The target is the cell wall assembly regulator SMI1 from Bradyrhizobium: MVVFERTKSPLSELDIKRVENRLGIRLPHDLREHYLRHNGGIPHPQFFPKDGDAYEVRKFLPMNIEGRIGMTFEDAYVSMVDQTPEDPEGYIPFANDPSGDMFLYSVRPESFGNIMFISHEDYKDPDRYIVFLAPTLEQFINSLTELPEGL

The starting binder is a 123-residue nanobody: QVQLVESGGGLAKPGGSLRLSCVATGTLNSILAMGWYRQAPGKDRELVAEILSGGGITYADSVKGRFTISRDDAKNAVYLQMSDLKSEDTAVYYCNILELVSPRYLGNFPDYWGQGTRVTVSS

In silico complex, binder last:
Amino acid sequence: MVVFERTKSPLSELDIKRVENRLGIRLPHDLREHYLRHNGGIPHPQFFPKDGDAYEVRKFLPMNIEGRIGMTFEDAYVSMVDQTPEDPEGYIPFANDPSGDMFLYSVRPESFGNIMFISHEDYKDPDRYIVFLAPTLEQFINSLTELPEGL
Amino acid sequence: QVQLVESGGGLAKPGGSLRLSCVATGTLNSILAMGWYRQAPGKDRELVAEILSGGGITYADSVKGRFTISRDDAKNAVYLQMSDLKSEDTAVYYCNILELVSPRYLGNFPDYWGQGTRVTVSS
């Protein structure tokens, strides 16, 4: 069971609609339902194991917070869109790793709902550099473990 | 203009089975998600099951292991196989399809809803 610690102020449906309107997006159902339960936060356990590697989740990105401390959901989305010259609206960042690299929710038709990972330095061509992690947000979260042995 | 036609509802006994069908007619650009929601009397509408175009499937906790969602892309159809039915499954079941109208505009995801098909589970 994954526990989220240090979540931010709870979000209402209206709060999420305001974020959506500000960004010009609509959250997929599962991502919206997640944020209604957990505004940001640090998952425990926090490592996603894949192919002998482990992707550390530092935190889920919080929405709608005052007096910014750190990266927000809104800032991450705008930053990725601003740095992606072609088809910039295909991915929604929702969490980062300790290096500031991003976990993404795909809204591209061919991969809608898939969870991906990208270095923030590769935003100029995300389709080339994304790494597939999980087929759904639920599976991504439920696959989080302690750090695998040997890493 | 897209229309959703649901069928397969009806009366079942506890432990019984029903299969719901939903067929989309009209011209669709890209289907991002197909799914089933339900609304019981006096309750809010809730997600039952959803297939995402990336291949992911989501079920409500209350139906996991009992219901199976599937799709037929050639027919633009989505199905819900309901098994081990319980009285708490009594509801109107609605088909929902999420379309991407423009790949360059994230906020333009129109949904289409069916009129609903009633499922009643009673002894």
């Amino acid at each position: 069971m994954v526990v989220f610690e240090r979540t931010k102020s709870p979000l209402s449906e209206l709060d999420i609609k305001r974020v959506e309107n500000r960004l010009g997006i609509r959250l997929p159902h599962d991502l919206r339902e997640h944020y209604l339960r957990h505004n940001g936060g640090i998952p425990h356990p926090q490592f996603f194991p894949k192919d002998g590697d482990a992707y550390e989740v530092r935190k889920f990105l919080p929405m709608n917070i005052e007096g910014r401390i750190g990266m927000t959901f809104e800032d991450a989305y705008v930053s990725m869109v601003d740095q992606t010259p072609e088809d910039p609206e295909g991915y929604i960042p929702f969490a980062n790793d300790p290096s500031g690299d991003m976990f993404l929710y795909s809204v591209r038709p061919e991969s809608f709902g898939n969870i991906m990972f990208i270095s923030h330095e590769d935003y100029k061509d995300p389709d080339r550099y994304i790494v597939f992690l999980a087929p759904t947000l639920e599976q991504f979260i439920n696959s989080l473990t302690e750090l695998p042995e040997g890493l | 203009q897209v229309q959703l036609v649901e069928s397969g509802g009806g009366l079942a006994k506890p432990g019984g089975s029903l299969r719901l069908s939903c067929v989309a007619t009209g011209t669709l650009n890209s289907i991002l998600a197909m799914g089933w929601y339900r609304q019981a009397p006096g309750k809010d509408r809730e997600l039952v099951a959803e297939i995402l175009s990336g291949g992911g499937i989501t079920y409500a906790d209350s139906v996991k292991g009992r219901f199976t969602i599937s799709r037929d892309d050639a027919k633009n159809a989505v199905y819900l196989q309901m098994s081990d039915l319980k009285s708490e499954d009594t509801a109107v079941y609605y088909c929902n399809i999420l379309e991407l109208v423009s790949p360059r505009y994230l906020g333009n995801f129109p949904d289409y809803w069916g009129q609903g098909t009633r499922v009643t589970v009673s002894s």

The site centres on a target loop bearing P109 and F112, against which all three CDRs gather. Nearby, binder L106 rests among target I25, Y77, E89, I92 and V107, while binder D111 and K64 form salt bridges with target R26 and E138, respectively. Numbering is sequential along each chain and follows no antibody scheme. All complexes are modelled, so structures and binding outcomes alike are predictions, not measurements. Each step makes substitutions in the current lead, the best binder so far.

## Step 1: L32Y

For the L32Y variant, predicted affinity declines sharply. In CDR1, L32 lies against target P109 and F112, whereas the tyrosine variant cannot be placed reliably on the target. The larger ring may crowd this loop, and leucine stays.

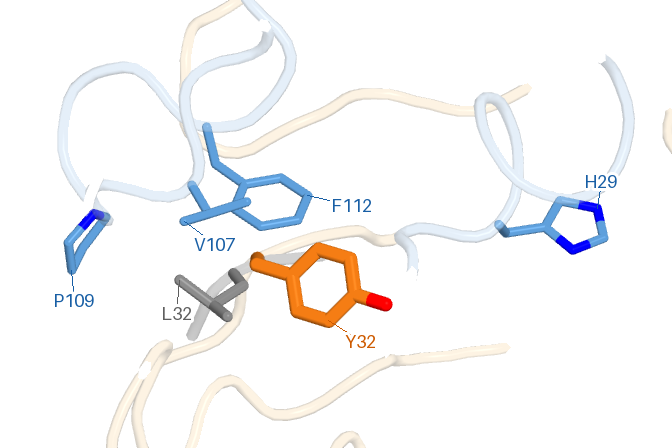
L32Y beside target P109 and F112, with the old side chain gray, the new one orange and target residues blue. In every panel, a dashed line is a polar contact in that particular model; the description keeps to bonds found in a majority of the models.

## Step 2: S53V

When S53V is introduced, the complex is predicted to be much weaker. S53 in CDR2 hydrogen-bonds to the backbone of target P109. Valine removes the hydroxyl and adds branched bulk, either of which could explain why no credible binding mode remains.

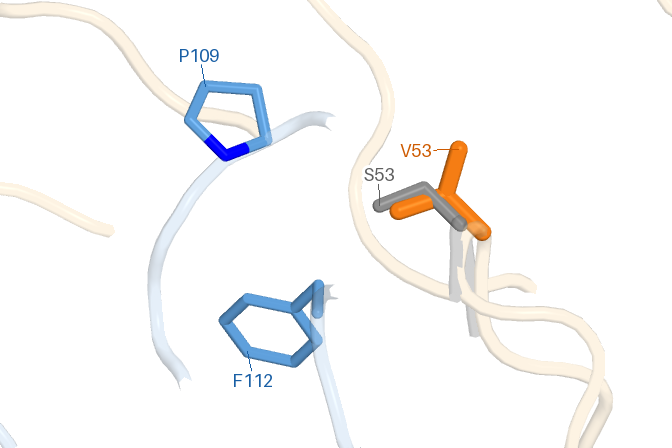
S53V beside target P109 and F112.

## Step 3: L52V

The takeaway for L52V is that predicted binding deteriorates greatly. L52 in CDR2 covers target F112 and G113. Valine is also hydrophobic, yet yields no dependable complex, suggesting that leucine's reach or shape matters.

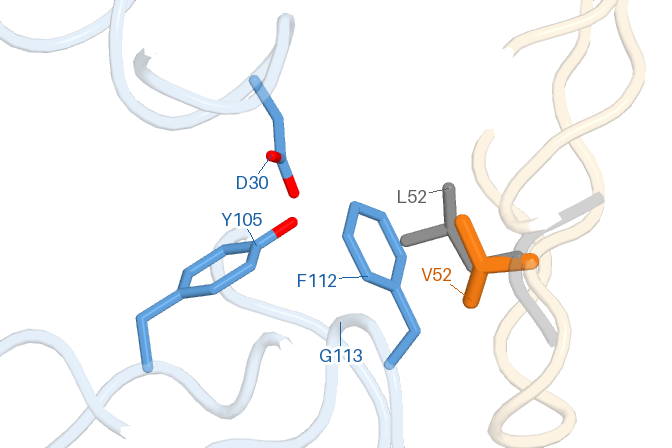
L52V near target F112 and G113.

## Step 4: G54Y

For G54Y, computed affinity falls steeply. G54 in CDR2 makes a main-chain hydrogen bond with the backbone of target F112, and the variant has no well-defined placement. Such a close approach probably leaves little room for a side chain.

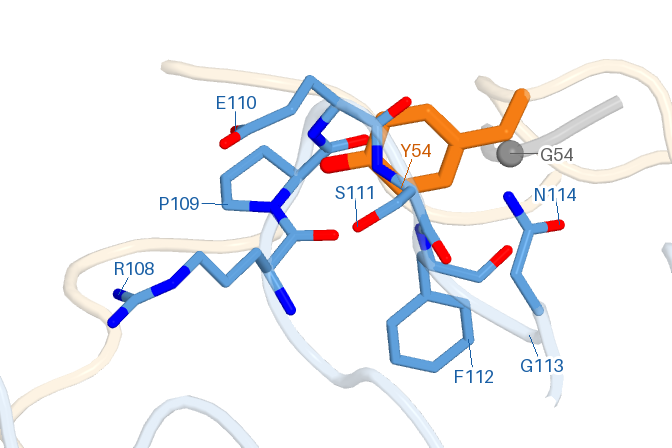
G54Y laid onto the earlier design's pose, beside target R108 through N114.

## Step 5: G54S and G107F

When G54S and G107F are introduced together, the modelled complex is far weaker. Serine replaces the glycine bonded to target F112, and phenylalanine replaces a CDR3 glycine that only grazes target G24, I25 and R26. No reliable arrangement emerges, and either substitution could be responsible.

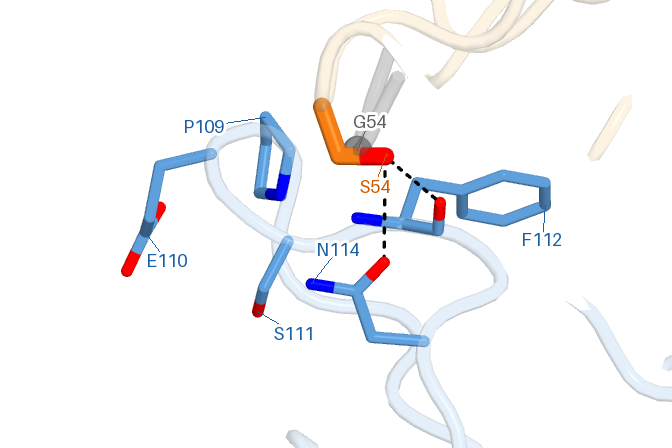
G54S near target P109, F112 and N114.

## Step 6: T58A

With T58A, predicted binding holds steady. At this CDR2 position, threonine and alanine both merely brush target E138, so threonine appears to contribute little. Elsewhere, binder S30 leaves target P109 and binder E50 nears the like-charged target D30. The starting design remains the current lead.

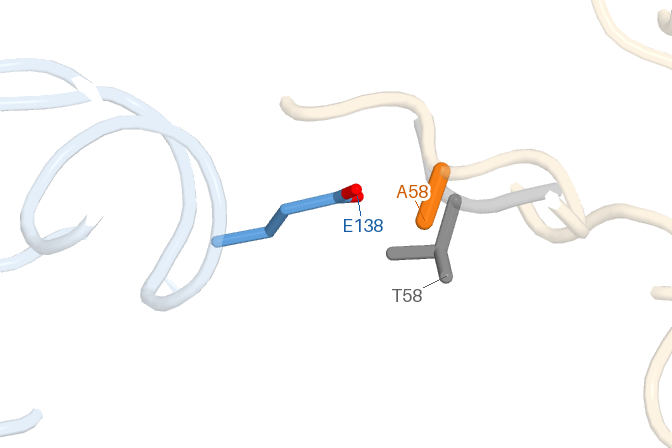
T58A beside target E138.

## Step 7: T58D

For the T58D variant, predicted affinity drops heavily. The faint contact with target E138 gives way to a complex of uncertain geometry. Since alanine is tolerated, repulsion from that glutamate is a likelier cause than the loss of threonine.

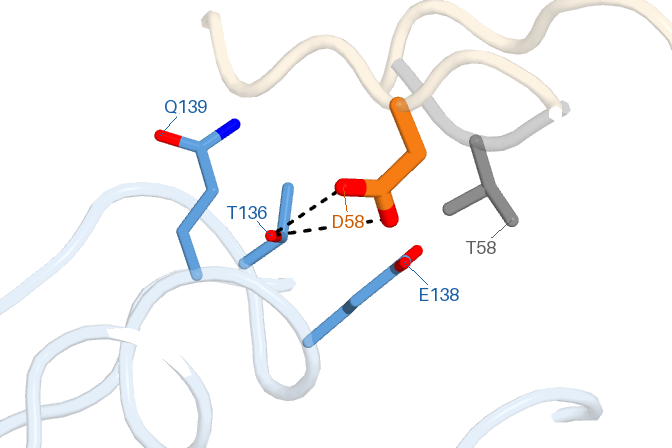
T58D near target T136, E138 and Q139.

## Step 8: L106Y

When L106Y is introduced, the complex is predicted to be tighter. In CDR3, tyrosine keeps leucine's contacts with target E89 and V107, trades I25, Y77 and I92 for D87, G90 and R108, and hydrogen-bonds to D87. Binder R104 also settles against D87. A ring tipped with a hydroxyl plausibly suits this partly polar surface, and the variant becomes the current lead.

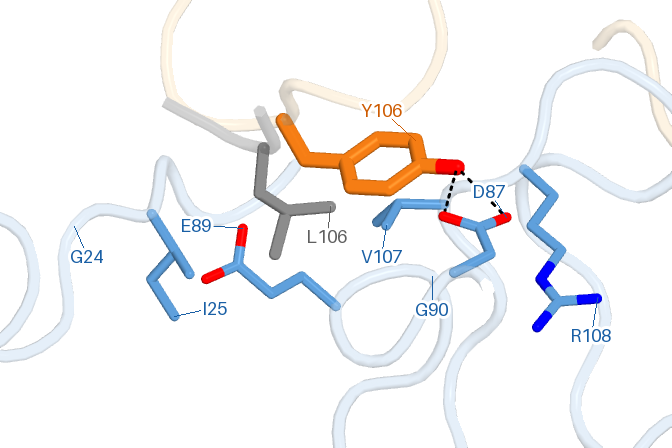
L106Y among target D87, E89, G90, V107 and R108.

## Step 9: L32F and Y106H

The verdict on L32F with Y106H is that computed binding deteriorates severely. No trustworthy complex forms. Phenylalanine may crowd target P109 and F112, as proposed for tyrosine, and the shorter histidine may fail to reach target D87, but the effects cannot be separated.

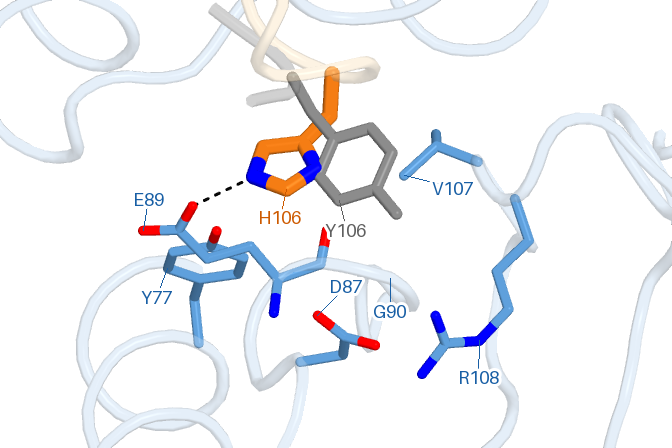
Y106H near target D87, E89 and V107.

## Step 10: G54D and F109Y

For the variant combining G54D and F109Y, predicted affinity declines greatly. In the current lead, the G54 backbone bonds to target F112 and N114, while F109 in CDR3 lies against target R26 and F112 and makes a backbone hydrogen bond to R26. The variant's placement is unresolved. Losing glycine may be enough, so F109Y cannot be judged alone.

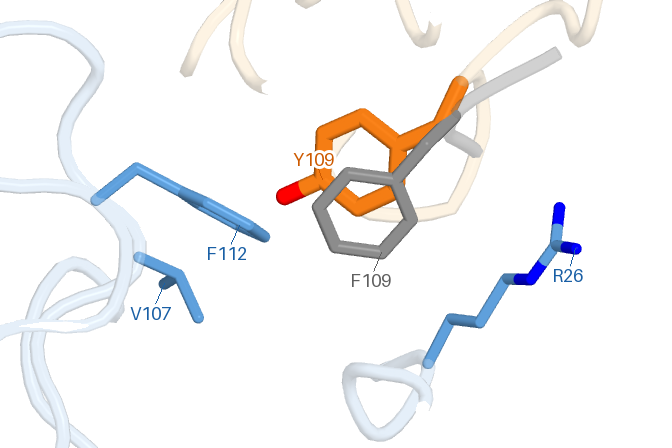
F109Y laid onto the earlier design's pose, beside target R26, V107 and F112.

## Step 11: T58N and E99D

When T58N and E99D are introduced, the modelled complex is tighter. Where T58 only skims target T136 and E138, N58 hydrogen-bonds to target D30, as a neutral amide can do without repulsion. Position 99 in CDR3 has no persistent target contact before or after, although an indirect contribution remains possible.

Binder L47 and L52 regain contacts with target H29 and G113, respectively, and binder E50 approaches target D30, while binder R104 and Y106 release target D87. Both substitutions pass into the current lead.

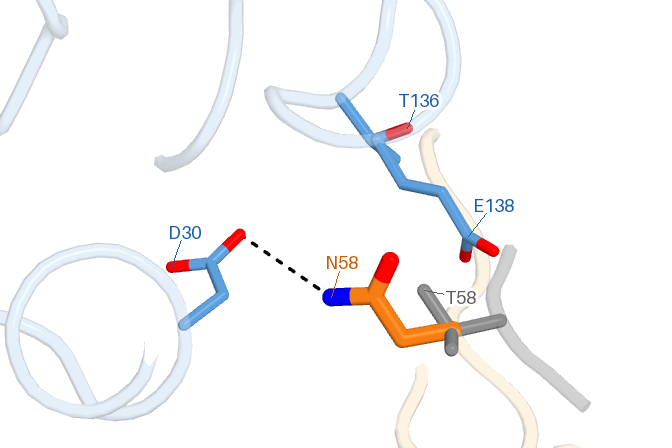
T58N near target D30, T136 and E138.

## Step 12: Y106T

The result for Y106T is that predicted binding is about unchanged. In the current lead, Y106 rests on target I25 and E89, whereas threonine hardly reaches G24 and E89. The ring may matter less while it is not bonded to target D87. Tyrosine is nevertheless retained.

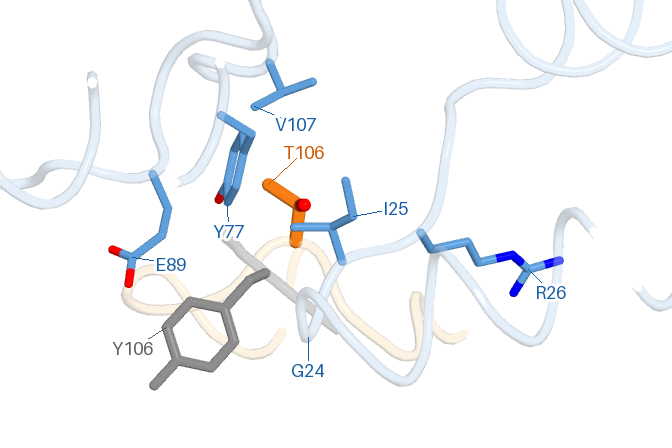
Y106T near target G24, I25 and E89.

## Step 13: L52Y and D111Y

For L52Y with D111Y, computed affinity falls sharply. Y52 keeps leucine's contacts with target F112 and G113, adds D30 and T136, and hydrogen-bonds to D30, but binder N58 loses its own bond there. In CDR3, Y111 gives up the salt bridge to target R26 for a glancing contact with H29, and binder L100 leaves target P109. These losses apparently outweigh the gains, though neither substitution is tested alone.

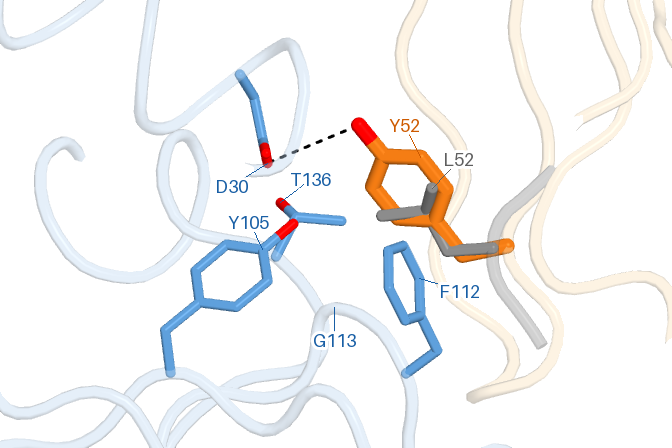
L52Y among target D30, F112, G113 and T136.

## Step 14: Y106F

When Y106F is introduced, predicted binding is essentially no different. Phenylalanine keeps the contact with target E89 but not I25. The hydroxyl has no target hydrogen bond in the current lead, which may explain why it is dispensable. The substitution is not carried forward.

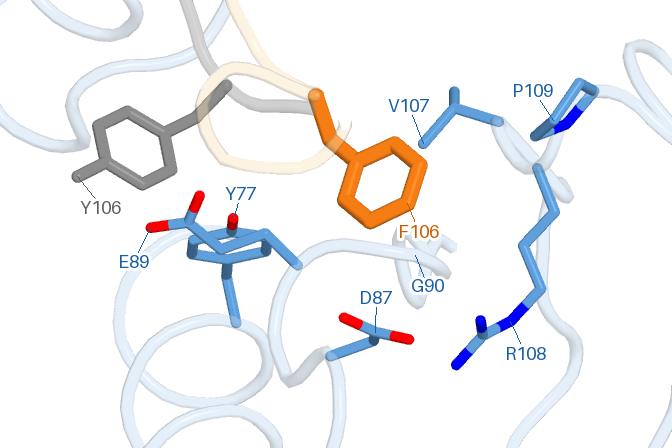
Y106F near target D87, E89 and V107.

## Step 15: S53A

With S53A, expected binding holds steady. Alanine loses the hydrogen bond to the target P109 backbone and sits only loosely beside P109, E110 and F112. That bond thus seems inessential, pointing to bulk as the problem with valine. The current lead keeps serine.

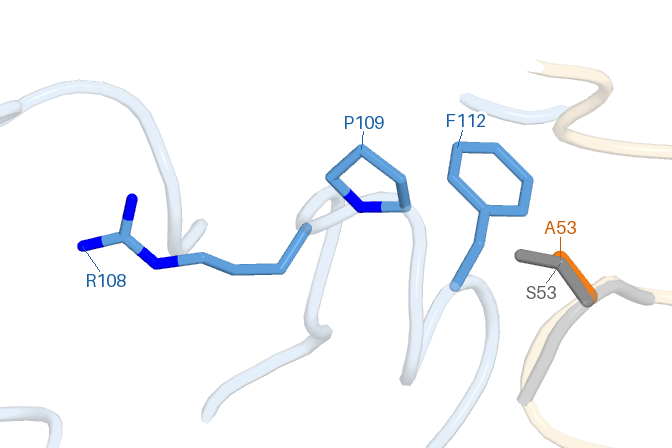
S53A beside target R108, P109 and F112.

## Step 16: Y105Q

For the Y105Q variant, predicted affinity improves. Binder Y105 in CDR3 leans on target E89 and P109, whereas glutamine makes no lasting contact. The gains lie elsewhere: binder R104 packs against target D87 and forms a salt bridge with it, and framework Y37 meets target H29. Binder Y106 is also bonded to D87 again. Removing the ring may let CDR3 settle more favorably, and this variant becomes the current lead.

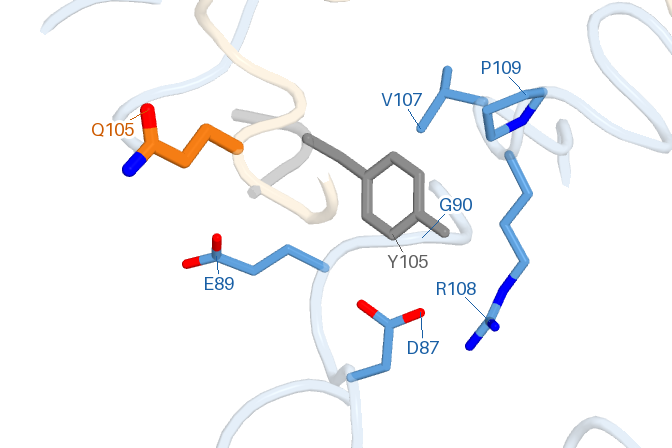
Y105Q near target D87, E89 and P109.

## Step 17: G54A and Y106K

When G54A and Y106K are introduced, the complex is predicted to be far weaker. The substitutions affect both the glycine bonded to target F112 and N114 and the tyrosine bonded to target D87, leaving no convincing binding mode. Lysine might seem suited to that acidic patch, but any benefit could be masked by the loss of glycine.

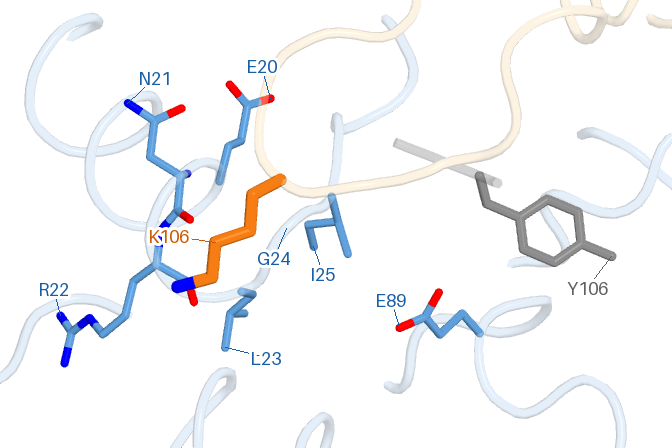
Y106K laid onto the earlier design's pose, near target G24, I25 and E89.

## Step 18: L52I and S53M

The takeaway for L52I with S53M is that predicted binding deteriorates markedly. In the current lead, L52 rests on target F112 and S53 bonds to target P109, but the variant cannot be positioned with confidence. Branching near the backbone at 52 and extra bulk at 53 both echo earlier losses, and either could be the cause.

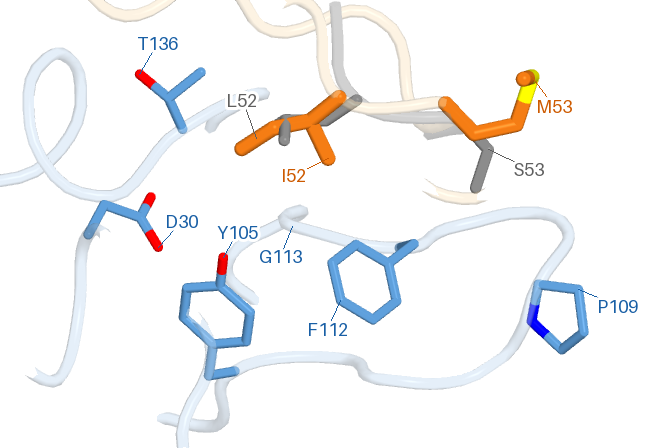
L52I and S53M near target P109, F112 and G113.

## What the target favors

The best design overall comes from step 16. It carries T58N, E99D, Y105Q and L106Y and is predicted to bind far better than the start: QVQLVESGGGLAKPGGSLRLSCVATGTLNSILAMGWYRQAPGKDRELVAEILSGGGINYADSVKGRFTISRDDAKNAVYLQMSDLKSEDTAVYYCNILDLVSPRQYGNFPDYWGQGTRVTVSS

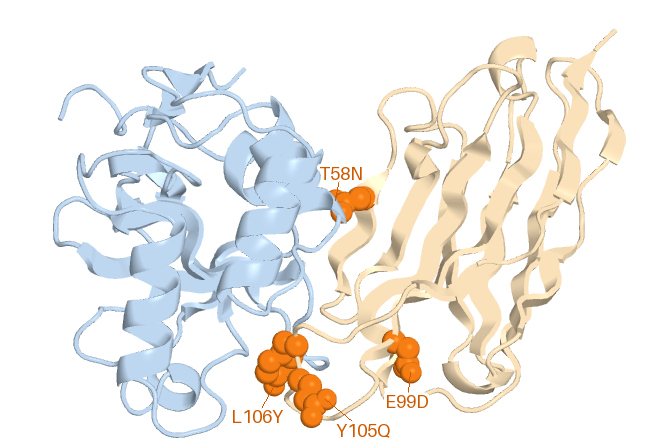
The whole final complex, with the target pale blue, the binder pale orange and side chains that differ from the start as orange spheres.

The predictions favor a close hydrophobic fit around target P109 and F112, supplied by binder leucines 32, 52, 98 and 100, with a small residue at 53 and glycine at 54. Every variant replacing L32, L52 or G54 fares much worse, although several carry a second substitution.

Around this core, they favor polar partners for the target's charges: binder N58 for D30, R104 and Y106 for D87, K64 for E138, and D111, alongside F109, for R26. Tyrosine is preferred to leucine at 106, though threonine and phenylalanine match it in a design lacking the D87 bond. At 105, glutamine is preferred to tyrosine despite touching the target less. The changes they suggest avoiding are aromatic rings at 32, reshaping L52, bulk at 53, any side chain at 54 and negative charge at 58.